# Reshaping a nanobody against an Aromatoleum helix-turn-helix regulator

The target was a helix-turn-helix transcriptional regulator from Aromatoleum, or possibly one domain of it.

Target sequence: MDTAMHEAATSKVITLSPQAEAAIVFWSAPMDSMHTAQTVCAVTGMAFNTLTNWRSQGEGPKSVRRGGRAYYRKSDVLAWMQGE

Starting nanobody (VHH): DVQLVESGGGLVNPGGSLRLSCAASGRTSGLLPMGWFRQAPGKEREFVVAIRGKKIIKDAVSLEGRFTISRDNAKNTVYLQINSLRPEDTAVYYCASVSNFGVRYLTREEDYAYWGQGTLVTVSS

Modelled complex:
């Protein structure tokens, strides 16, 4: 859950951080949507190198490679967060 | 910031059962790992059990399956069911939460960011 939205109650305009915006995009996207490692870090709170080190060890959310970059399906990220 | 409140402690007879609750509020995700620890009089605080999503995390020194963790994400609450209570289970029980999903090992108290005040469980002898 993105705490920036929580803090902004109905009475004030908020400016969201890039991380908060990425998280909102992720949560509103279709379950089969593909996301960058940066977005996954925003959603999970993991540091980038933690995510990449875990990936190299076969841990963390399932990823797919496209053009030499790792991408993450929303459903796979959620399954990992839920321990599936 | 996250606030954790334990409840459900009390005095019980040996062989009895008790359910502890840990309600989380504030800046939290219902999916974040959470754990239970306990501290008996004169002893160091020790890991009891944790939950990561649907997975239950136990260390190599299991408590004979007498401790069961469960989670109700709708209530943002984690439970500790303690069965077949023994006098050595007398302790203050604490719930704890990590700050993000990048915590690999959930058995180490130093890796938990948020802690409740604890709830006392006393098993009569």
């Amino acid at each position: 859950m993105d705490t920036a939205m929580h803090e902004a109650a109905t009475s004030k305009v908020i400016t969201l951080s890039p991380q908060a915006e990425a998280a909102i995009v992720f949560w509103s996207a279709p379950m089969d949507s593909m996301h960058t490692a940066q977005t996954v870090c925003a959603v999970t709170g993991m540091a980038f190198n933690t995510l990449t080190n875990w990936r190299s060890q076969g841990e963390g959310p399932k990823s797919v490679r496209r053009g030499g970059r790792a991408y993450y399906r929303k459903s796979d990220v959620l399954a990992w967060m839920q321990g599936e | 910031d996250v606030q954790l409140v334990e409840s459900g402690g009390g005095l019980v007879n040996p062989g009895g059962s008790l359910r502890l609750s840990c309600a989380a509020s504030g800046r939290t995700s219902g999916l974040l790992p959470m754990g239970w620890f306990r501290q008996a009089p004169g002893k160091e605080r020790e890991f009891v059990v944790a939950i990561r999503g649907k997975k239950i995390i136990k260390d190599a020194v299991s408590l004979e399956g007498r401790f069961t963790i469960s989670r109700d994400n709708a209530k943002n609450t984690v439970y500790l069911q303690i069965n077949s209570l023994r006098p050595e289970d007398t302790a203050v029980y604490y719930c704890a939460s990590v700050s993000n999903f990048g915590v690999r090992y959930l058995t180490r108290e130093e890796d938990y960011a948020y802690w409740g005040q604890g709830t006392l469980v006393t098993v009569s002898s």

Numbering is sequential along each chain and follows no antibody scheme. The site on the target included the helical residues Thr44, Trp54, Gln57, Trp80, Met81 and Gln82, along with the loop residues Gly45, Glu59 and Gly83. The nanobody's CDR1 and CDR2 loops met the target near its C-terminus, while CDR3 reached from Trp80 across to Trp54, with the binder's Arg104 forming a salt bridge to the target's Glu59.

All structures and binding outcomes here were computational estimates, and none was measured. Each variant was built from and compared with the reference, the best design up to that point, which at first was the starting nanobody. Substitutions always refer to the binder.

## 1. Arg52Lys

Arg52, in CDR2, only grazed the target's Gln82 and Gly83. Predicted affinity rose with lysine in its place, and this variant became the reference. Lys52 rested against the target's Met81. Lysine keeps the positive charge but lacks the broad guanidinium group, which may have let it settle closer to the methionine.

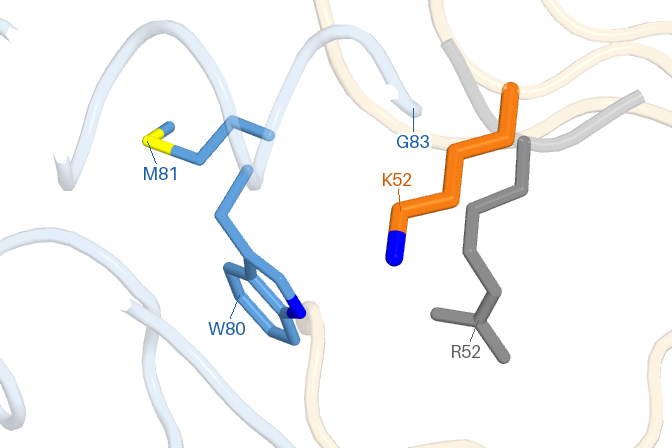
Arg52Lys, with the old side chain in gray, the new one in orange, and the target's Trp80, Met81 and Gly83 in blue. Here and below, any dashes link polar atoms that lie close in one sampled model; the discussion ignores those that don't recur across predictions.

## 2. Ser29Leu + Asn100Asp + Phe101Tyr

Ser29, in CDR1, had no lasting contact with the target. In CDR3, Asn100 lay against the target's Gly45, while Phe101 nestled among the target's Thr44, Trp80 and Met81 and shared a backbone hydrogen bond with Thr44. The combination was predicted to be very damaging and was dropped. The nanobody could not be placed reliably on the target, and no single substitution could be blamed.

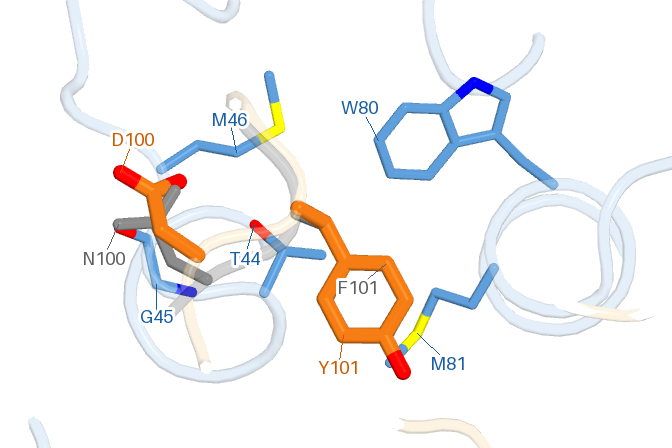
Phe101Tyr and Asn100Asp beside the target's Thr44, Gly45, Met46, Trp80 and Met81.

## 3. Lys55Arg + Phe101Asp + Gly102Trp

Lys55, in CDR2, leaned on the target's Gly83, Phe101 occupied the target's patch around Trp80, and Gly102 skimmed the target's Met46, Thr50 and Trp54. Predicted affinity fell steeply, leaving the reference in place. No convincing binding mode emerged. A carboxylate in a largely nonpolar patch and a bulky indole replacing glycine were both plausible causes, though this variant did not separate the substitutions.

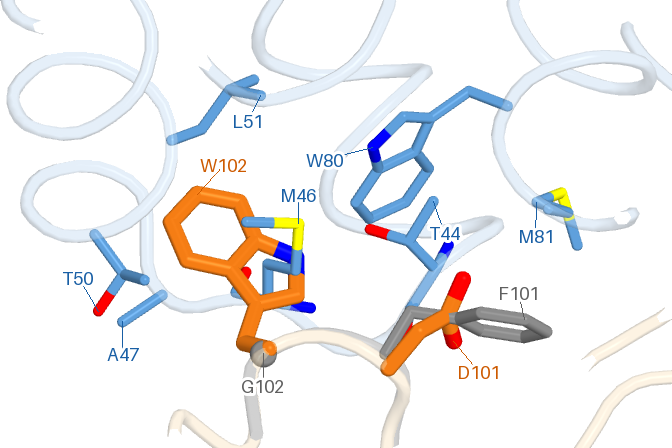
Phe101Asp and Gly102Trp laid onto the earlier design's pose, near the target's Thr44, Met46, Thr50, Trp80 and Met81.

## 4. Phe101Tyr

This substitution added a hydroxyl to the ring that touched the target's Thr44, Trp80 and Met81. Alone, it was predicted to be strongly damaging, and phenylalanine stayed. Tyr101 kept those contacts and the backbone hydrogen bond, and also reached the target's Met46, so the contacts did not explain the loss.

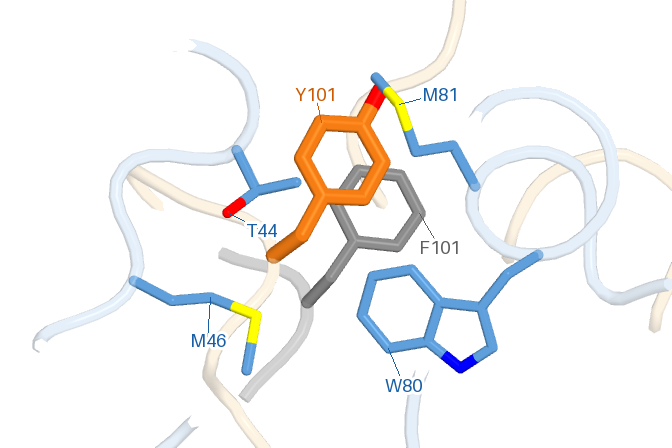
Phe101Tyr among the target's Thr44, Met46, Trp80 and Met81.

## 5. Asn100Asp

Asn100, resting on the target's Gly45, exchanged its amide for a carboxylate. The substitution was predicted to be tolerated, with about the same computed affinity, and the reference kept asparagine. Asp100 met the same glycine. The two residues are nearly identical in shape, which suggested that the added negative charge mattered little here.

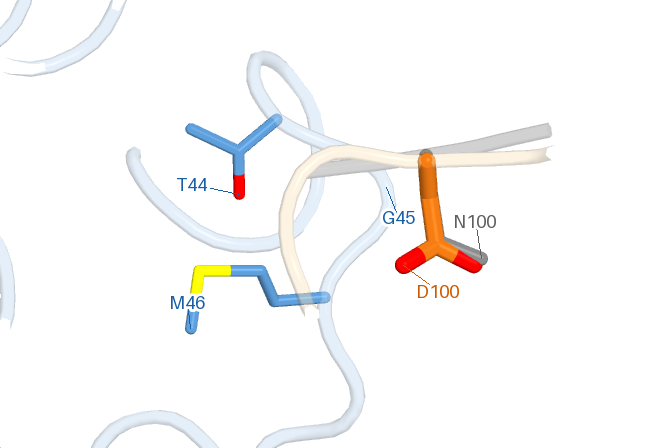
Asn100Asp next to the target's Thr44, Gly45 and Met46.

## 6. Asn100Gln

Here the binder residue against the target's Gly45 kept its amide but grew by one methylene group. A large fall in predicted affinity followed, and the variant was set aside. Its position on the target was uncertain. Taken with the aspartate result, this pointed to side-chain length as the constraint, perhaps because the target's backbone lay so close.

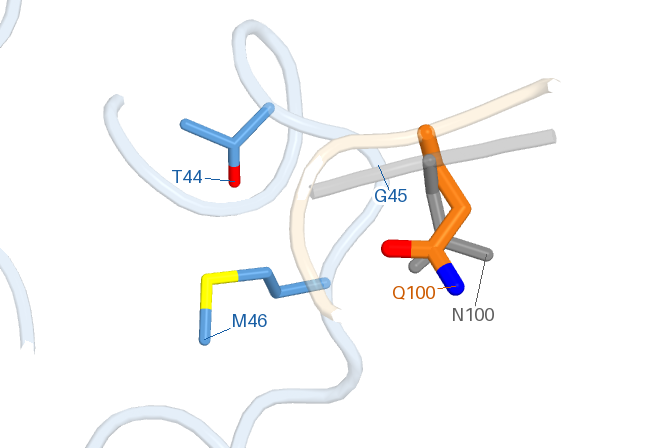
Asn100Gln with the target's Thr44, Gly45 and Met46.

## 7. Asn100Asp + Phe101Tyr + Leu106Tyr

Asn100 bordered the target's Gly45, and Phe101 sat against the target's Thr44, Trp80 and Met81. Leu106, further along CDR3, made no consistent target contact. Together the substitutions were predicted to be advantageous, and all three joined Lys52 in the new reference.

Asp100 stayed on Gly45, and Tyr101 added the target's Met46 to the contacts phenylalanine had made. Tyr106 still had no regular partner on the target. Elsewhere, the binder's Lys52 gained a hydrogen bond to the backbone of the target's Trp80.

Singly, Asn100Asp had left predicted affinity level and Phe101Tyr had lowered it sharply, so the effects seemed to depend on context, possibly through a change in how the loops were seated. Leu106Tyr was not isolated and could not take the credit alone.

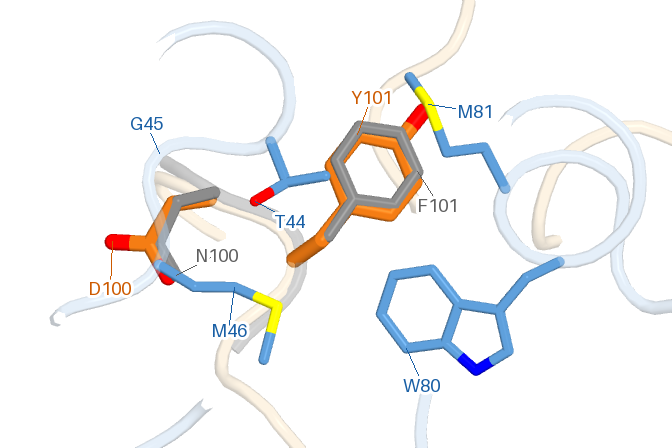
Phe101Tyr and Asn100Asp facing the target's Thr44, Gly45, Met46, Trp80 and Met81.

## 8. Asp100Tyr

An aromatic ring replaced the short acidic side chain lying on the target's Gly45. Predicted affinity dropped far below that of the reference, which kept Asp100. The modelled complex was too uncertain to yield contacts, but as with glutamine, the side chain was probably too large for this spot.

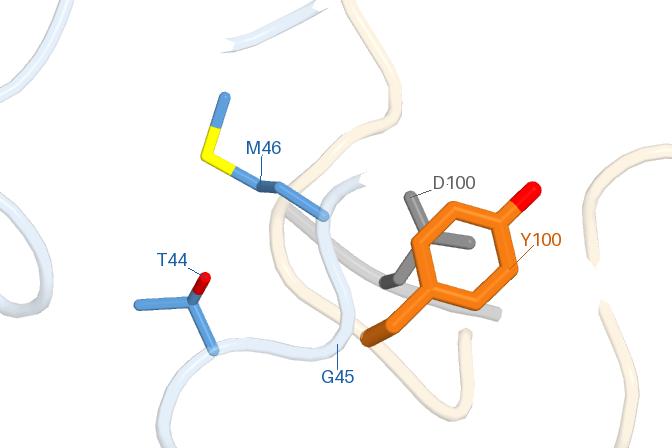
Asp100Tyr beside the target's Thr44, Gly45 and Met46.

## 9. Ser29Leu

Ser29, which had no stable contact with the target, was now changed to leucine on its own. This was predicted to be damaging, and serine was retained. Leu29 did not engage the target either, so the contacts offered no explanation. An indirect effect on the shape of CDR1 was one possibility.

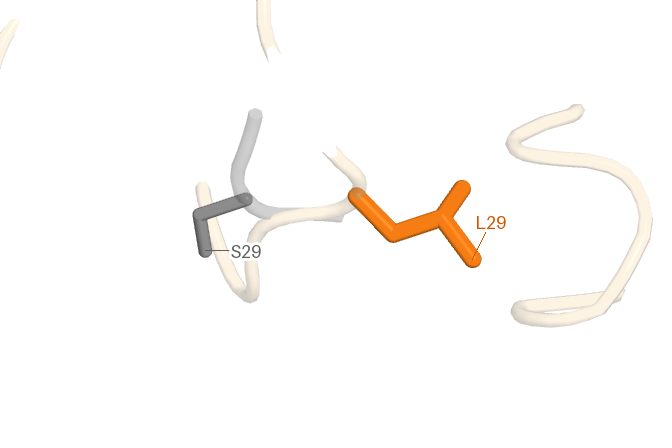
Ser29Leu, with no target residue close enough to be drawn.

## 10. Gly102Ser

Gly102, which brushed the target's Met46, Thr50 and Trp54, was given a small polar side chain. Predicted affinity fell, and the reference stood. Ser102 lightly touched the same residues, plus the target's Gly45 and Ala47, without gripping any. Glycine may have suited this position because space was tight, or because the loop needed backbone angles that other residues adopt less easily.

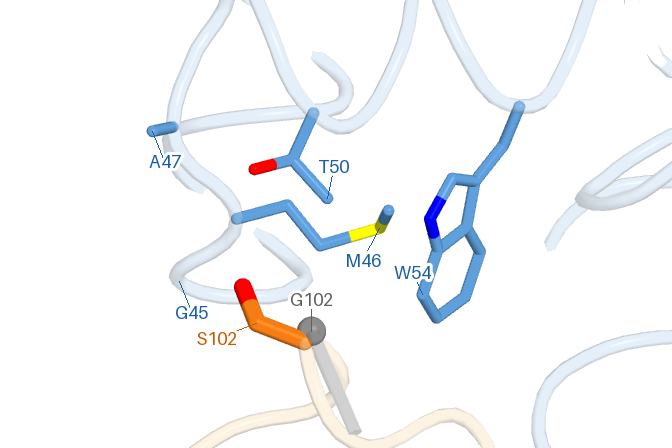
Gly102Ser amid the target's Gly45, Met46, Ala47, Thr50 and Trp54.

## 11. Gly102Arg

The same glycine, close to the target's Met46, Thr50 and Trp54, became a long, positively charged arginine. The variant lost much of its predicted affinity and was discarded. No dependable arrangement of the two chains was found. A heavier penalty than serine's was consistent with a shortage of room.

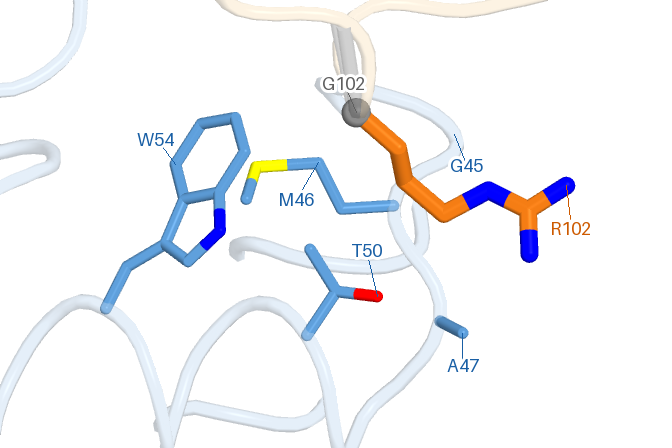
Gly102Arg laid onto the earlier design's pose, with the target's Gly45, Met46, Ala47, Thr50 and Trp54.

## 12. Gly53Pro + Tyr101Val + Gly102Thr

Gly53, in CDR2, lay just within reach of the target's Met81 and Gln82. Tyr101 covered the target's Thr44, Met46, Trp80 and Met81, and Gly102 made its glancing contacts alongside. The set was predicted to be severely damaging and was not kept. The binding geometry was unresolved. Each change carried a plausible cost: proline restricts the backbone, valine lacks an aromatic ring's reach, and threonine adds a branch close to the main chain.

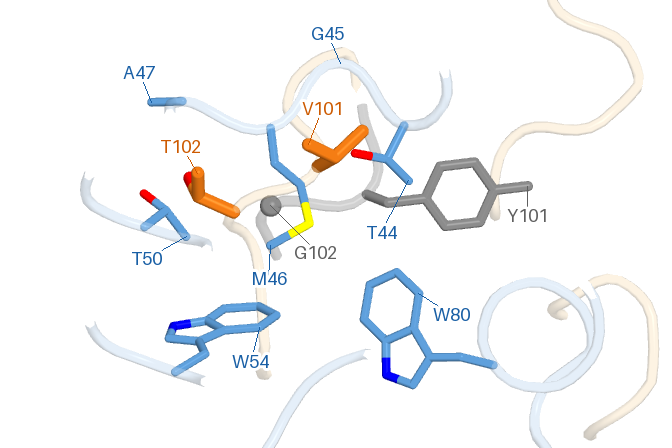
Tyr101Val and Gly102Thr laid onto the earlier design's pose, near the target's Thr44, Met46, Thr50, Trp54 and Trp80.

## 13. Asp100Arg

This substitution lengthened the side chain beside the target's Gly45 and reversed its charge. Predicted affinity fell sharply, so aspartate remained. The variant had no trustworthy placement on the target. Because neutral glutamine and tyrosine had also fared badly, size was a simpler explanation than charge.

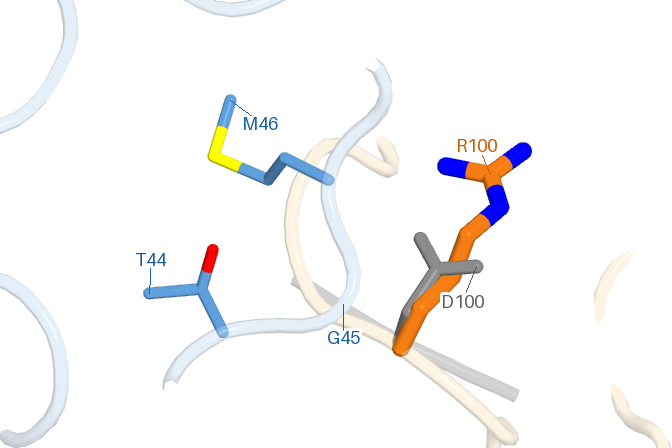
Asp100Arg alongside the target's Thr44, Gly45 and Met46.

## 14. Tyr101Leu

Leucine replaced the ring that lay against the target's Thr44, Met46, Trp80 and Met81. The change was predicted to be highly damaging, and the reference held. With no well-defined complex to inspect, the reason could only be inferred: a nonpolar side chain was apparently not enough, and the patch may have needed the length and flat face of an aromatic ring.

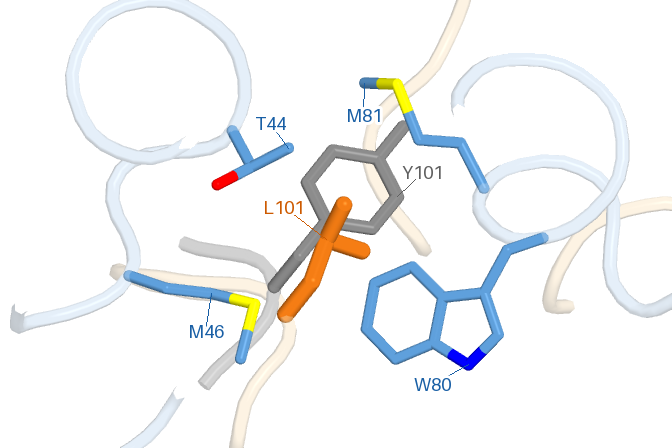
Tyr101Leu with the target's Thr44, Met46, Trp80 and Met81.

## 15. Leu31Tyr

In the reference, Leu31 of CDR1 made only faint contact with the target's Trp27, Met81 and Gln82. With tyrosine there, predicted affinity fell, and leucine was kept. Tyr31 both pressed against Gln82 and hydrogen-bonded to it, so the contacts did not account for the decline. A new hydrogen bond need not be a net gain, since both partners give up bonds to water to form it.

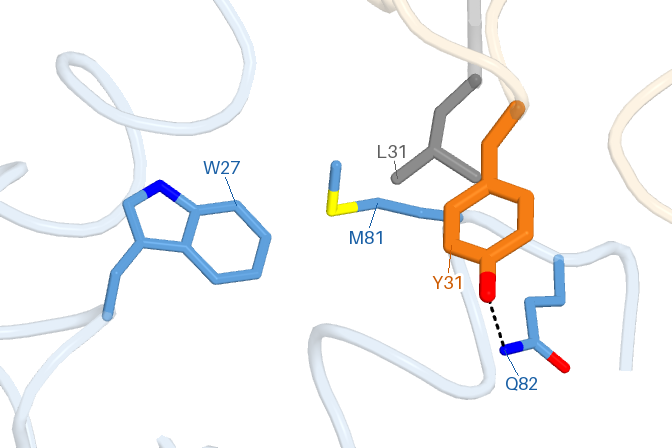
Leu31Tyr near the target's Trp27, Met81 and Gln82.

## 16. Gly102Ile

A branched, nonpolar residue took the place of the glycine that skirted the target's Met46, Thr50 and Trp54. The loss in predicted affinity was large, and Gly102 stayed. The model settled on no clear binding mode. Polar, charged and nonpolar replacements had now all done worse, suggesting that the trouble lay in having a side chain there at all.

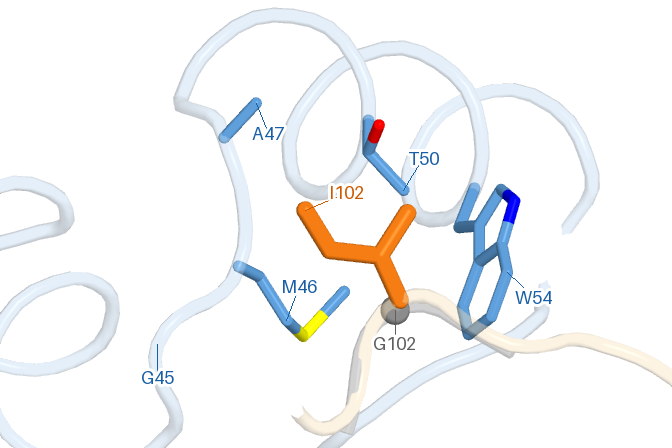
Gly102Ile laid onto the earlier design's pose, among the target's Gly45, Met46, Ala47, Thr50 and Trp54.

## 17. Val103Ser

Val103, in CDR3, had only a marginal contact with the target's Trp54. Serine in its place was predicted to be very damaging and was not carried forward. Ser103 still grazed Trp54, but the binder's Tyr101 lost its contact with the target's Met46. Valine may therefore have braced the loop, holding a nearby residue in position while touching little of the target itself.

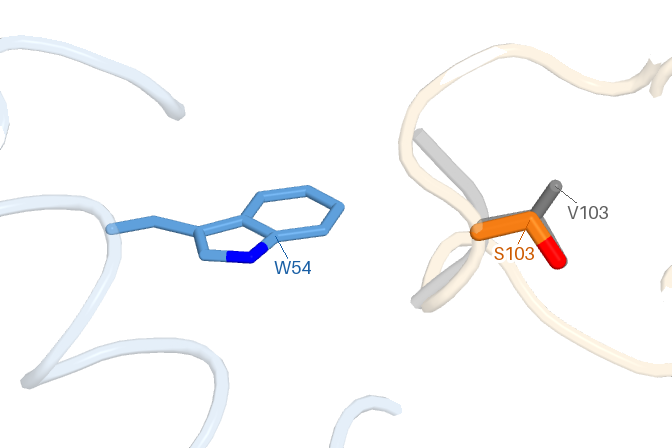
Val103Ser beside the target's Trp54.

## 18. Gly53Ala + Asp100Glu + Tyr101Phe

Gly53 brushed the target's Met81 and Gln82, Asp100 rested on its Gly45, and Tyr101 spanned its Thr44, Met46, Trp80 and Met81. Predicted affinity fell a long way, and the reference was unchanged. The interface could not be modelled with confidence. Glutamate's extra length fitted the pattern at position 100, but either of the other substitutions could have contributed.

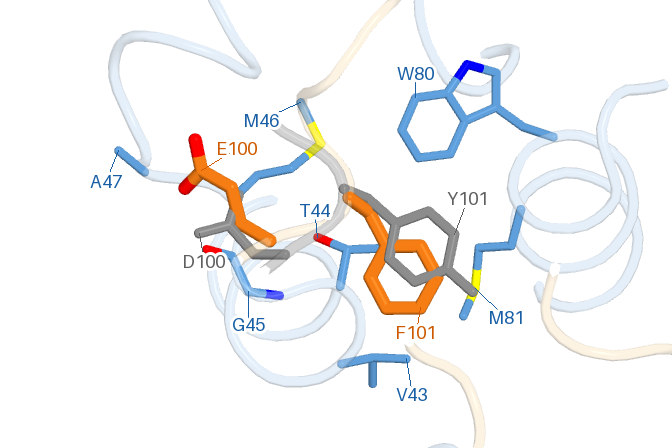
Tyr101Phe and Asp100Glu near the target's Thr44, Gly45, Met46, Trp80 and Met81.

## 19. Lys54Ser + Asp100Asn + Tyr101Phe

Lys54, in CDR2, shared a backbone hydrogen bond with the target's Gln82. The other two substitutions restored the starting residues against the target's Gly45 and the patch around its Trp80. This combination was predicted to be damaging and was not adopted.

Ser54 kept the backbone bond and made further hydrogen bonding to Gln82, Asn100 stayed on Gly45, and the binder's Leu31 closed against the target's Met81. Phe101 retained the ring's contacts except that with the target's Met46. Losing this contact may have mattered, but its share could not be separated from the other changes.

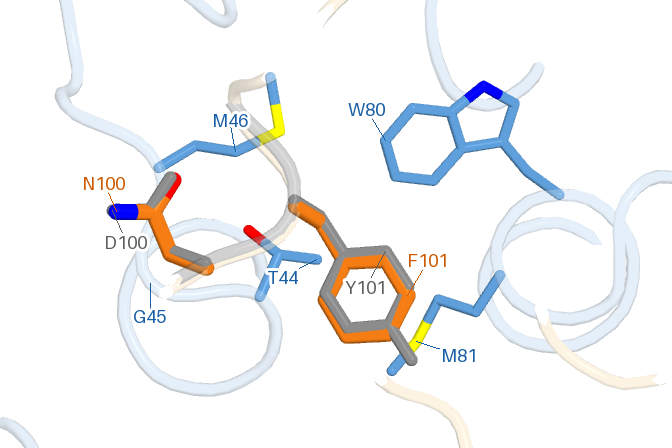
Tyr101Phe and Asp100Asn with the target's Thr44, Gly45, Met46, Trp80 and Met81.

## The resulting design

The best design overall was variant 7, carrying Arg52Lys + Asn100Asp + Phe101Tyr + Leu106Tyr. Its predicted affinity was far above that of the starting nanobody, although its interface was modelled with only moderate confidence.

Final sequence: DVQLVESGGGLVNPGGSLRLSCAASGRTSGLLPMGWFRQAPGKEREFVVAIKGKKIIKDAVSLEGRFTISRDNAKNTVYLQINSLRPEDTAVYYCASVSDYGVRYYTREEDYAYWGQGTLVTVSS

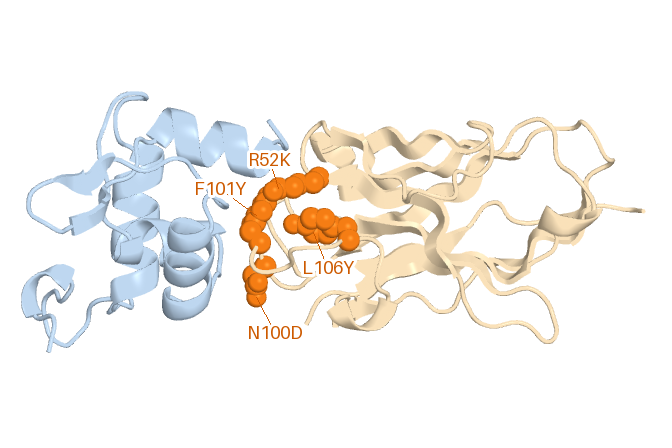
The whole final complex, with the target in pale blue, the binder in pale orange and the side chains that differ from the start as orange spheres.

## What this target wants from a binder

The predictions favored an aromatic ring at binder position 101, set against the target's Thr44, Trp80 and Met81 and accompanied by a backbone hydrogen bond to Thr44. Tyrosine also reached the target's Met46, but was favored only together with the binder's Asp100 and Tyr106. Around the ring, the preferences were a short aspartate or asparagine at 100, glycine at 102, and valine over serine at 103. The binder's Arg104, which was never varied, lay on the target's Trp54, hydrogen-bonded to its Gln57 and formed a salt bridge with its Glu59.

In CDR2, the predictions favored lysine over arginine at 52, where it ended up touching the target's Met81 and Gly83 and hydrogen-bonding to the backbone of its Trp80. The binder's Lys54 paired backbone to backbone with the target's Gln82, and Lys55 rested on the target's Gly83.

The predictions argued against longer side chains at binder position 100, non-aromatic residues at 101 and every side chain tried at 102, as well as leucine at 29 and tyrosine at 31. Extra contacts alone did not ensure higher predicted affinity, and a substitution disfavored by itself could still belong to a favored combination.